Minibinder design against the bacterial TipAS antibiotic-recognition domain

The target is a bacterial TipAS antibiotic-recognition domain-containing protein.

Target sequence: MNDQTQEMREYIKFWTKFSQKAEEILHEYNNLSDENKKKASTEAQQIFMAQGIAGVMEFTRNMALKNI

Starting minibinder sequence: SEEEEEEESEEEFRRLLKIQLRAMLGVISKWIRIVEILEEQSEDDPEARERLRRIRRILISLRQEVIEFLKAIEEAEEEEQ

Modelled complex:
């Protein structure tokens, strides 16, 4: 019941919201037509970086949990 | 001592978290700009345009969540001074 526990709780709450919204983005992207996916192929690479950011956040969360 | 090690670990975790949150803001802002460009290019496909608008709204919401979390971390640090 210290500041570290509260920070971890806030991080988990943020991560949960982030992941839910990222899933909504992927749903909308996957429902774009093939023609529109071709238009966005270069920009779609940058959208796929959202999955990379989520992975980095999960790595950081796991490091914090391991240190507890 | 164990208290010193825990304090150093908490500071390092907070530092890394702020670095990552700031990097996320940059990436999300870039994605918002790209989605806006795609919306402009999709005038001939109303369904795609609407899906891109929904993506843009979600990205704006994500950016706000990151801003709010960064603000909460910074306010907690100010209270420690």
């Amino acid at each position: 019941m210290n500041d570290q526990t509260q920070e971890m709780r806030e991080y988990i709450k943020f991560w949960t919201k982030f992941s839910q919204k990222a899933e909504e983005i992927l749903h909308e992207y996957n429902n774009l037509s093939d023609e529109n996916k071709k238009k966005a192929s270069t920009e779609a690479q940058q959208i796929f970086m959202a999955q990379g950011i989520a992975g980095v956040m999960e790595f950081t969360r796991n490091m914090a949990l391991k240190n507890i | 001592s164990e208290e010193e090690e825990e304090e150093e670990s908490e500071e390092e975790f907070r530092r890394l978290l702020k670095i990552q949150l700031r990097a996320m803001l940059g990436v999300i802002s870039k994605w918002i700009r790209i989605v806006e460009i795609l919306e402009e290019q999709s005038e001939d496909d109303p369904e795609a345009r609407e899906r891109l608008r929904r993506i843009r709204r979600i990205l704006i919401s994500l950016r706000q969540e990151v801003i709010e979390f960064l603000k909460a971390i910074e306010e907690a640090e100010e209270e420690e001074q």

All structures and outcomes here are computed, so variants are judged by their predicted interfaces rather than by measured affinities.

1. Val27Ala shortens a hydrophobic side chain in the binder's first helix. The starting design has no reliable placement on the target, so its contacts are unknown. Predicted binding is essentially unchanged, and the substitution is not kept. Ala27 makes no consistent contact with the target.

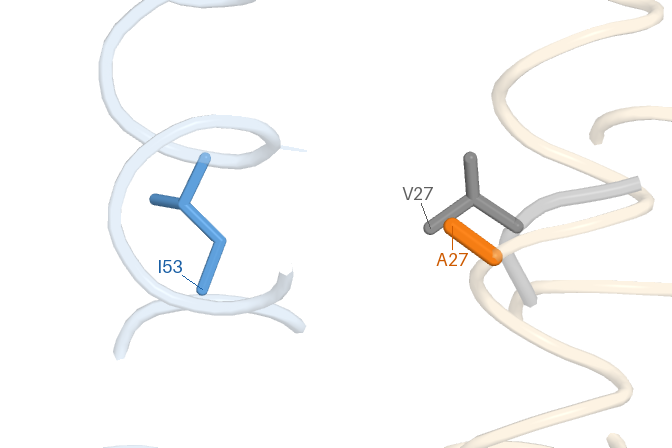
Val27Ala is shown near target Ile53, with the old side chain in gray, the new one in orange and the target residue in blue. The close-ups each come from a single predicted structure, whose polar contacts are dashed; only those that persist from model to model count as bonds in the text.

2. Arg51Ser replaces a long, positive side chain in the binder's second helix with a small polar one, again with no known contacts to go on. The variant ranks worse than the starting design, and Arg51 stays. The binding mode remains uncertain, so contacts cannot explain the loss.

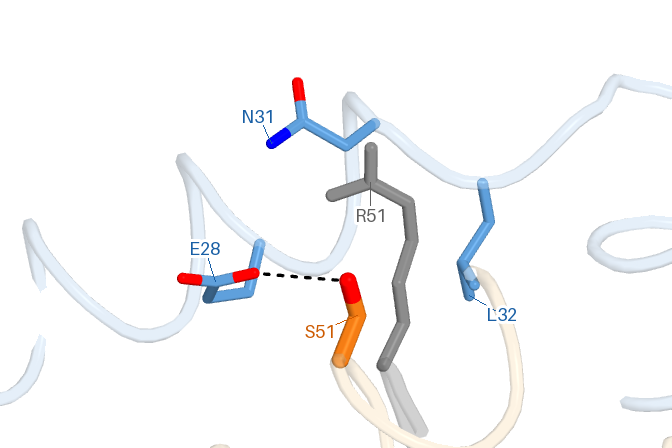
Arg51Ser is shown with target Glu28, Asn31 and Leu32.

3. Ile34Lys puts a positive charge at a hydrophobic position in the first helix, whose partners are undefined. The variant ranks about level with the starting design and is set aside. It still cannot be placed reliably, which leaves the preference of this position open.

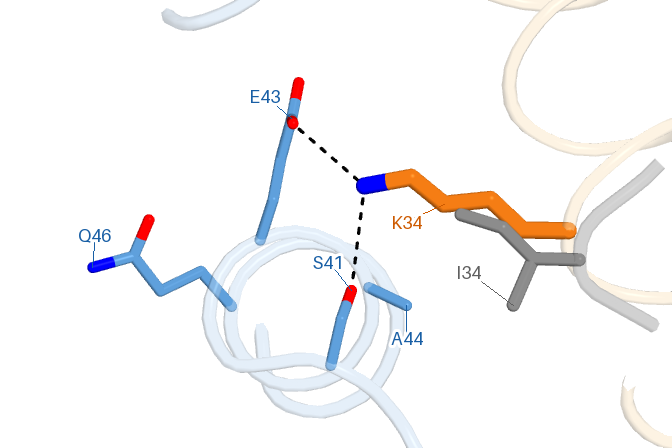
Ile34Lys is shown with target Ser41, Glu43, Ala44 and Gln46.

4. This variant combines Glu10Tyr and Lys30Ser in the first helix, Asp45Gln in the connecting loop and Val66Lys in the second helix. None of the old residues has an established contact. Predicted binding is reduced, and all four are dropped. With no dependable model of the complex, the loss cannot be traced to any one substitution.

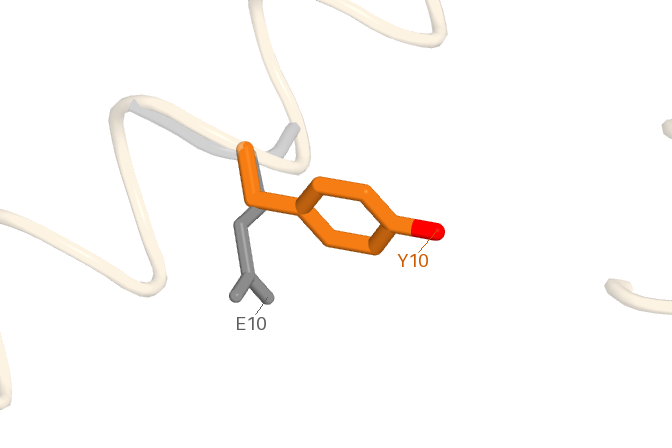
Glu10Tyr is shown with the old binder laid onto the new pose, and no target residue is close enough to be drawn.

5. Trp31Ala removes a bulky ring from the first helix, while Arg51His puts a shorter, mostly neutral side chain in the second. The old contacts of both are unknown. The pair ranks worse than the starting design and is discarded. Placement stays uncertain, although the result resembles that of Arg51Ser.

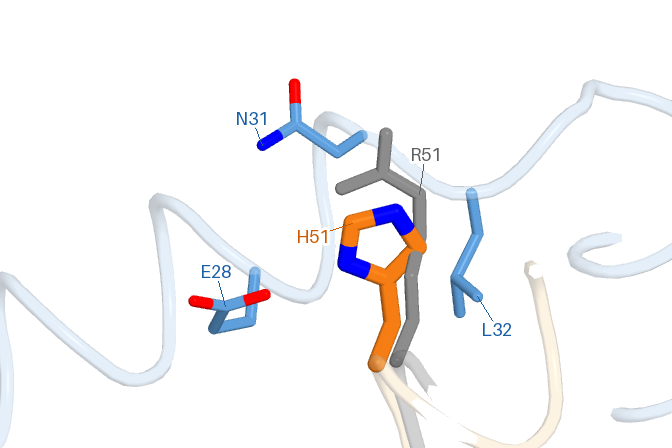
Arg51His is shown with target Glu28, Asn31 and Leu32.

6. Arg51Gly removes the side chain altogether at this second-helix position, which still has no assigned partner. Predicted binding is reduced, so the starting design stands. No reliable complex emerges. Glycine can destabilize a helix, but the serine and histidine variants also rank worse, suggesting that arginine itself contributes something.

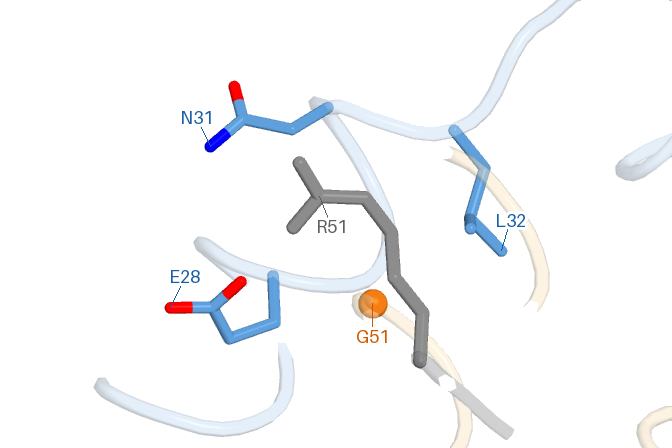
Arg51Gly is shown beside target Glu28, Asn31 and Leu32.

7. Trp31Leu exchanges the first helix's large aromatic residue, of unknown contacts, for a smaller aliphatic one. Predicted binding is improved, and this becomes the best design so far. The binder now adopts a well-defined position, with Leu31 resting against target Phe48 and Ile53. Leucine plausibly offers hydrophobic surface where tryptophan is too bulky to fit. Alanine at this position, tried only together with Arg51His, gives no clean comparison.

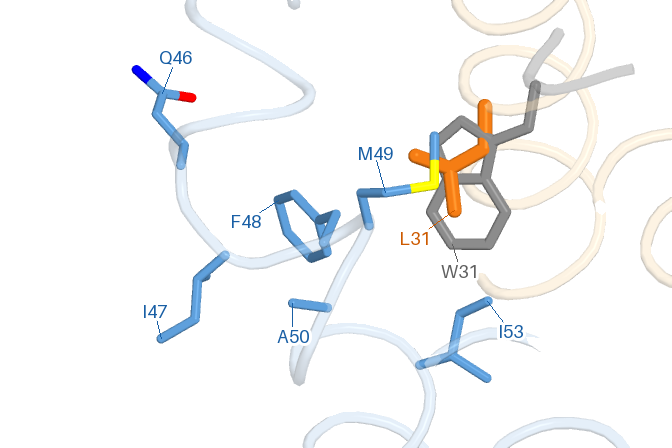
Trp31Leu is shown with target residues including Ile47, Phe48, Met49 and Ile53.

8. On the Leu31 design, Ala48Ile and Ile58Ala add bulk at one point of the second helix and remove it at another. Binder Ala48 only grazes target Leu32 and Asn36, whereas Ile58 lies against target Lys21, Glu24 and Ile25. The variant ranks far worse and is rejected. The defined binding mode disappears. Crowding at position 48 and lost packing at position 58 are both plausible causes, and this variant does not separate them.

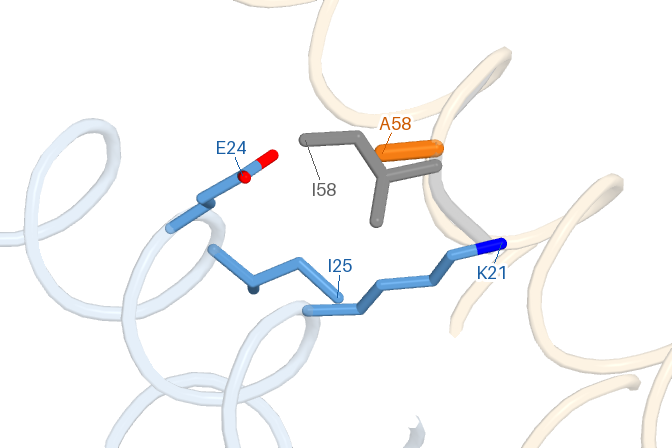
Ile58Ala is shown with target Lys21, Glu24 and Ile25, with the variant laid onto the earlier design's pose.

9. Phe13Trp and Ile28Met in the first helix accompany Ile58Val and Leu59Ile in the second. Binder Phe13 contacts target Tyr11 and Ile68, and Ile28 contacts target Phe18. Binder Ile58 and Leu59 share target Ile25, with Ile58 also reaching target Lys21 and Glu24. Predicted binding is reduced, and none is carried forward. The binder is no longer placed reliably even though every substitution stays hydrophobic, which suggests that side-chain shape matters somewhere along this face.

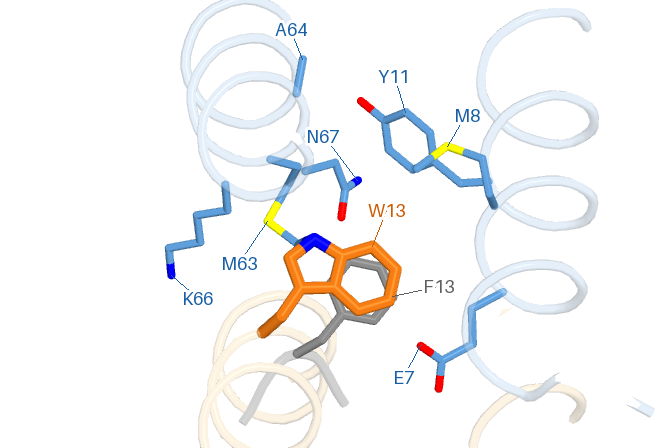
Phe13Trp is shown with target residues including Met8, Tyr11, Met63 and Asn67.

10. Arg51Leu and Leu52Tyr alter neighbors in the second helix. Binder Arg51 forms a salt bridge with target Glu28 and lies along target Asn31 and Leu32, the last of which binder Leu52 also touches. Predicted binding is greatly reduced, and the pair is dropped. The complex becomes poorly defined. Leucine cannot form the salt bridge, a likely factor given that every variant lacking Arg51 ranks worse, although the tyrosine may also contribute.

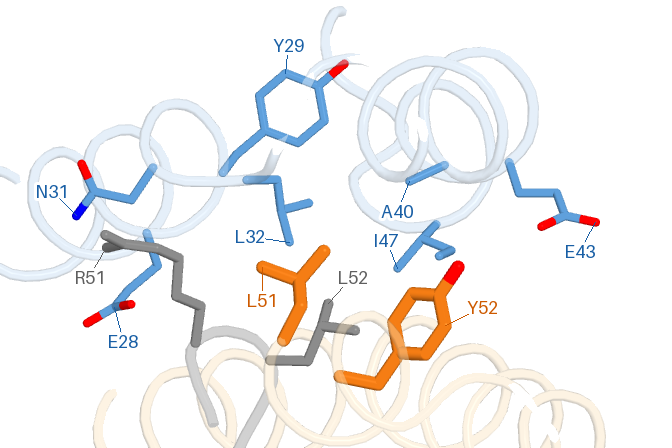
Arg51Leu and Leu52Tyr are shown with target residues including Glu28, Tyr29, Asn31 and Leu32.

11. Leu52Lys and Leu62Met replace two second-helix leucines, the first in contact with target Leu32 and the second with target Phe18 and Lys21. This variant ranks worse, leaving the Leu31 design in place. Its contacts cannot be assigned with confidence. Putting a charge against target Leu32 is the more drastic chemical change, but neither substitution is tested alone.

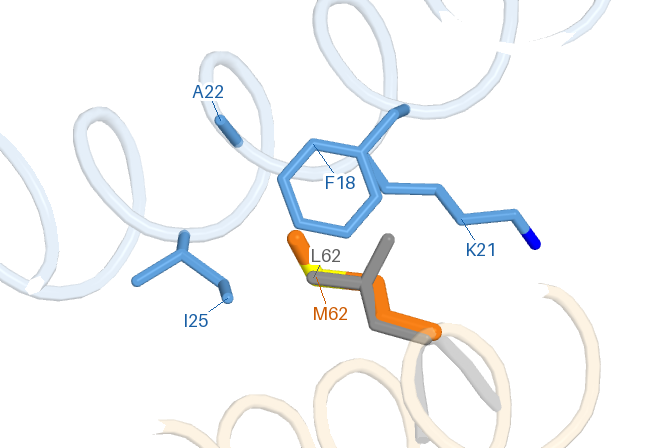
Leu62Met is shown with target Phe18, Lys21, Ala22 and Ile25.

12. Gln20Glu turns an amide into an acid at a first-helix position that sits against target Thr60. Predicted binding is about unchanged, and Gln20 is retained. Glu20 contacts target Phe59 instead, and binder Phe13 gains a contact with target Asn67. The new charge finds no salt-bridge partner, which may be why the rearrangement brings no clear benefit.

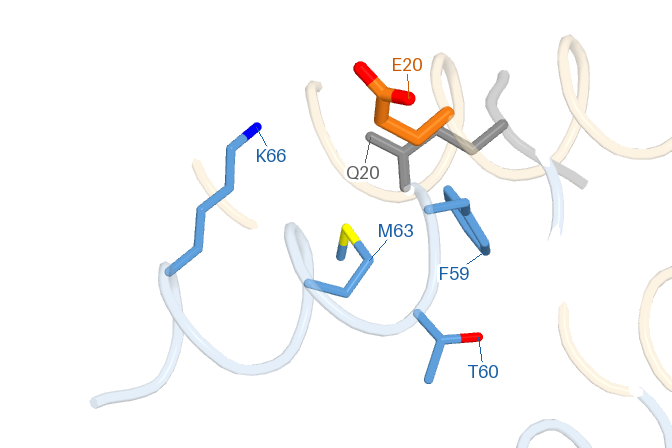
Gln20Glu is shown with target Phe59, Thr60, Met63 and Lys66.

13. Glu65Asp and Val66Ser make two adjacent second-helix residues smaller. Binder Glu65 forms a salt bridge with target Lys21, and Val66 sits against target Phe14 and Phe18. The variant ranks better, and both substitutions join Leu31 in the best design so far. Asp65 lies against target Lys17 and forms salt bridges with both it and target Lys21, while Ser66 only brushes the two phenylalanines. The added charge pairing may outweigh the lighter packing, though the two effects are not isolated.

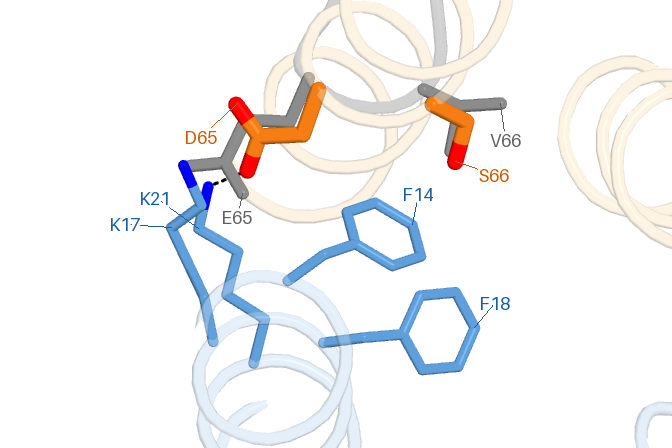
Glu65Asp and Val66Ser are shown with target Phe14, Lys17, Phe18 and Lys21.

14. Leu52Phe and Leu62Met change the second-helix leucines that touch target Leu32 and target Phe18 and Lys21, respectively. Predicted binding is improved, and both are carried forward. Phe52 keeps its predecessor's contact, and Met62 keeps its own while adding target Ala22. The binder also shifts: its Lys30, Ile34 and Ile37 now reach target Gln51, Ile47 and Glu43, respectively, while its Glu10 and Ile55 lose their packing against target Gln4 and Tyr29. Since Leu62Met also appears in variant 11, the contrast suggests that position 52 prefers a hydrophobic residue to lysine, although the two variants also differ at positions 65 and 66.

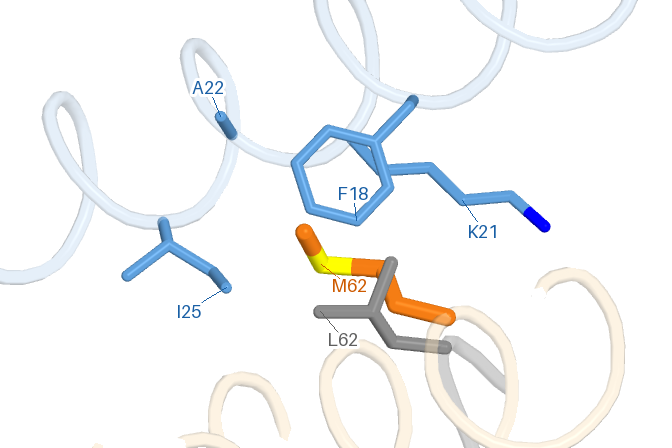
Leu62Met is shown among target Phe18, Lys21, Ala22 and Ile25.

15. Arg33Glu reverses a charge in the first helix, and Leu59Ile moves a side-chain branch in the second. Binder Arg33 has only a glancing contact with target Ile47, while Leu59 rests on target Ile25. The variant ranks worse and is not kept. Glu33 has no persistent partner, and Ile59 still meets target Ile25. Binder Lys30 loses target Gln51, while binder Glu10 regains its packing against target Gln4. These small changes do not clearly explain the result.

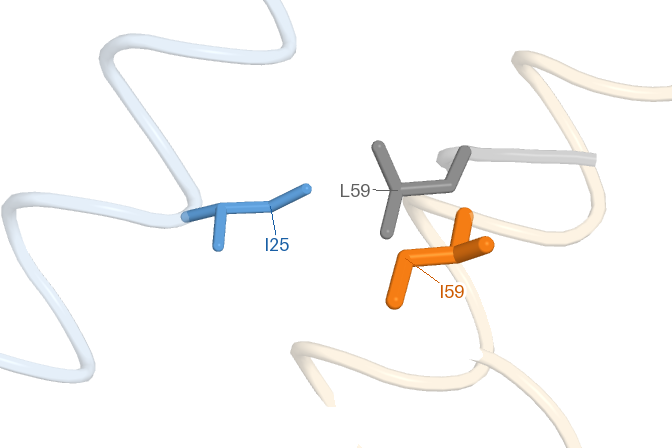
Leu59Ile is shown with target Ile25.

16. Met24Ile introduces a shorter, branched side chain where the first helix meets target Phe14, Trp15 and Phe18. Predicted binding is effectively unchanged, so Met24 stays. Ile24 holds on to target Trp15 and Phe18 but no longer reaches Phe14. This aromatic patch appears to accept either hydrophobic shape.

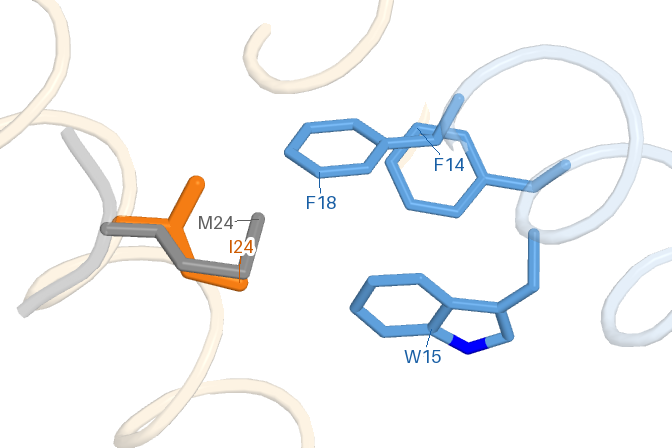
Met24Ile is shown with target Phe14, Trp15 and Phe18.

17. Arg14Tyr and Leu17Phe in the first helix come with Asp45Pro in the loop and Asp65Gln in the second helix. Binder Arg14 forms a salt bridge with target Glu7, Leu17 contacts target Tyr11, Asp45 hydrogen-bonds to target Asn36, and Asp65 pairs with target Lys17 and Lys21. The variant ranks far worse, and all four are discarded. No dependable binding mode remains. Removing polar partners at three separate sites is a likely cause, but the larger ring or the proline's backbone constraint could also matter.

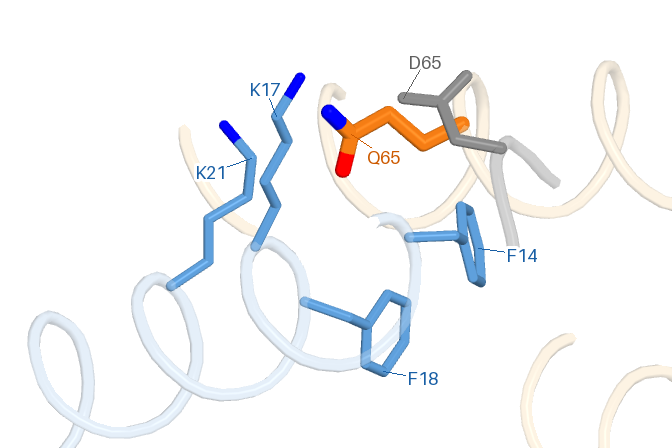
Asp65Gln is shown with target Phe14, Lys17, Phe18 and Lys21.

18. Glu10Arg reverses the charge of a first-helix residue that hydrogen-bonds to target Gln4. The ranking is about the same, and the binder keeps Glu10. Arg10 merely skims target Gln4 and Glu7, forming no salt bridge with the latter. The original hydrogen bond therefore seems to contribute little.

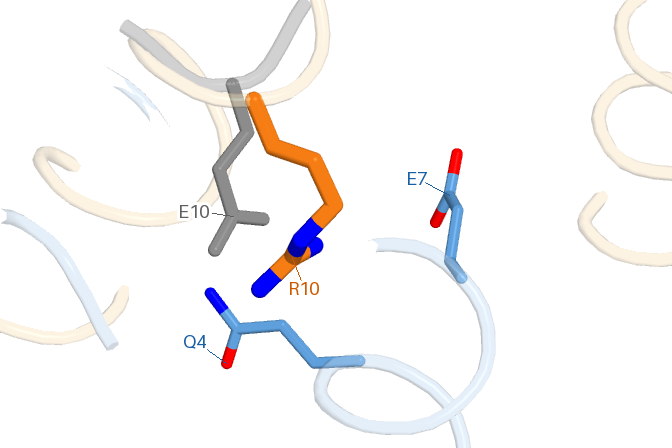
Glu10Arg is shown with target Gln4 and Glu7, with the old binder laid onto the new pose.

19. Ser9Arg and Gln20Leu in the first helix are combined with Phe69Tyr and Ala76Lys in the second. Binder Ser9 and Ala76 have no consistent contacts, Gln20 just grazes target Met63, and Phe69 lies against target Glu10, Tyr11 and Phe14. Predicted binding is improved, and all four are kept. Leu20 now sits against target Trp15, Tyr69 retains only target Phe14, Lys76 lightly touches target Asp3 and Glu7, and Arg9 has no steady partner. Binder Glu10 also regains packing against target Gln4. Hydrophobic cover for the tryptophan and a positive charge near the two acids are both plausible gains, but no single substitution can be credited.

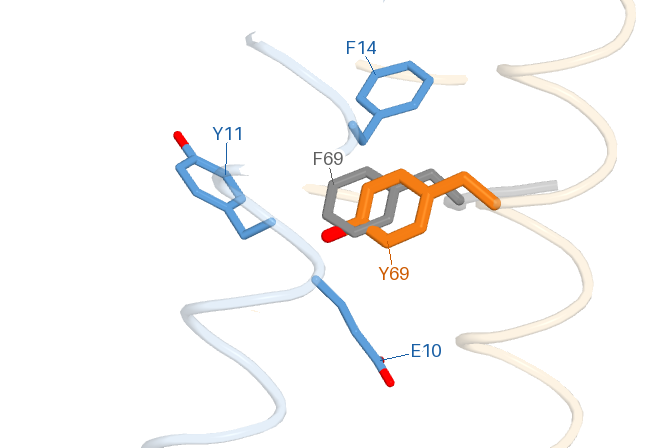
Phe69Tyr is shown with target Glu10, Tyr11 and Phe14.

The best design overall is variant 19, which ranks far better than the starting design and has a confidently predicted interface. It carries Ser9Arg, Gln20Leu, Trp31Leu, Leu52Phe, Leu62Met, Glu65Asp, Val66Ser, Phe69Tyr and Ala76Lys.

Final minibinder sequence: SEEEEEEEREEEFRRLLKILLRAMLGVISKLIRIVEILEEQSEDDPEARERFRRIRRILISMRQDSIEYLKAIEEKEEEEQ

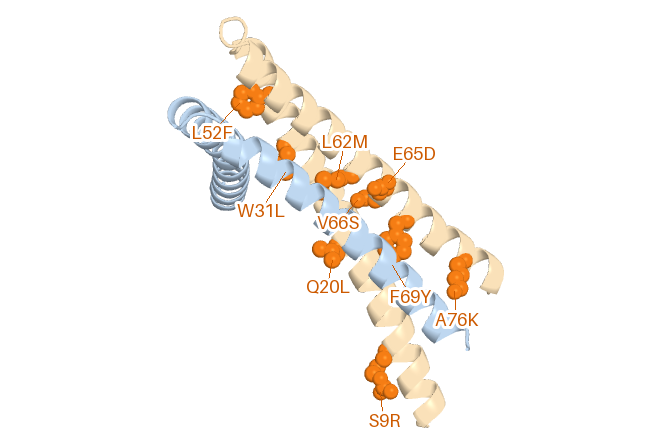
The whole final complex is shown with the target in pale blue, the binder in pale orange and the side chains that differ from the start as orange spheres.

Against this target, the predictions favor a long hydrophobic face built from both binder helices. Binder Phe13 and Leu17 cover target Tyr11, while binder Leu20, Leu21, Met24, Ile28, Met62 and Tyr69 gather around target Phe14, Trp15 and Phe18. Farther along, binder Ile55, Ile58 and Leu59 meet target Ile25, and Phe52 meets target Leu32. Binder Lys30, Ile34, Ile37 and Leu38 extend the interface onto the target's stretch from Lys39 to Gln51. At binder position 31, leucine is favored over tryptophan. That substitution alone yields a defined complex, yet Leu31 is not among the final contacts, so its value may lie in removing bulk.

The predictions also favor complementary charges along this face. Arginine at binder position 51, paired with target Glu28, has the most consistent support. Aspartate at position 65 suits target Lys17 and Lys21, binder Arg14 pairs with target Glu7, and binder Asp45 hydrogen-bonds to target Asn36, although these are tested only in combination. Binder Arg54 also pairs with target Glu28 but is untested. There is some latitude at binder positions 10, 20 and 24, where arginine, glutamate and isoleucine, respectively, make little difference in the designs where they are tried.

The changes to avoid, on these predictions, are replacing Arg51 and removing several polar pairings at once. More tentatively, because the evidence comes from combined substitutions, the predictions disfavor lysine at binder position 52, a smaller residue at 58 and isoleucine in place of leucine at 59.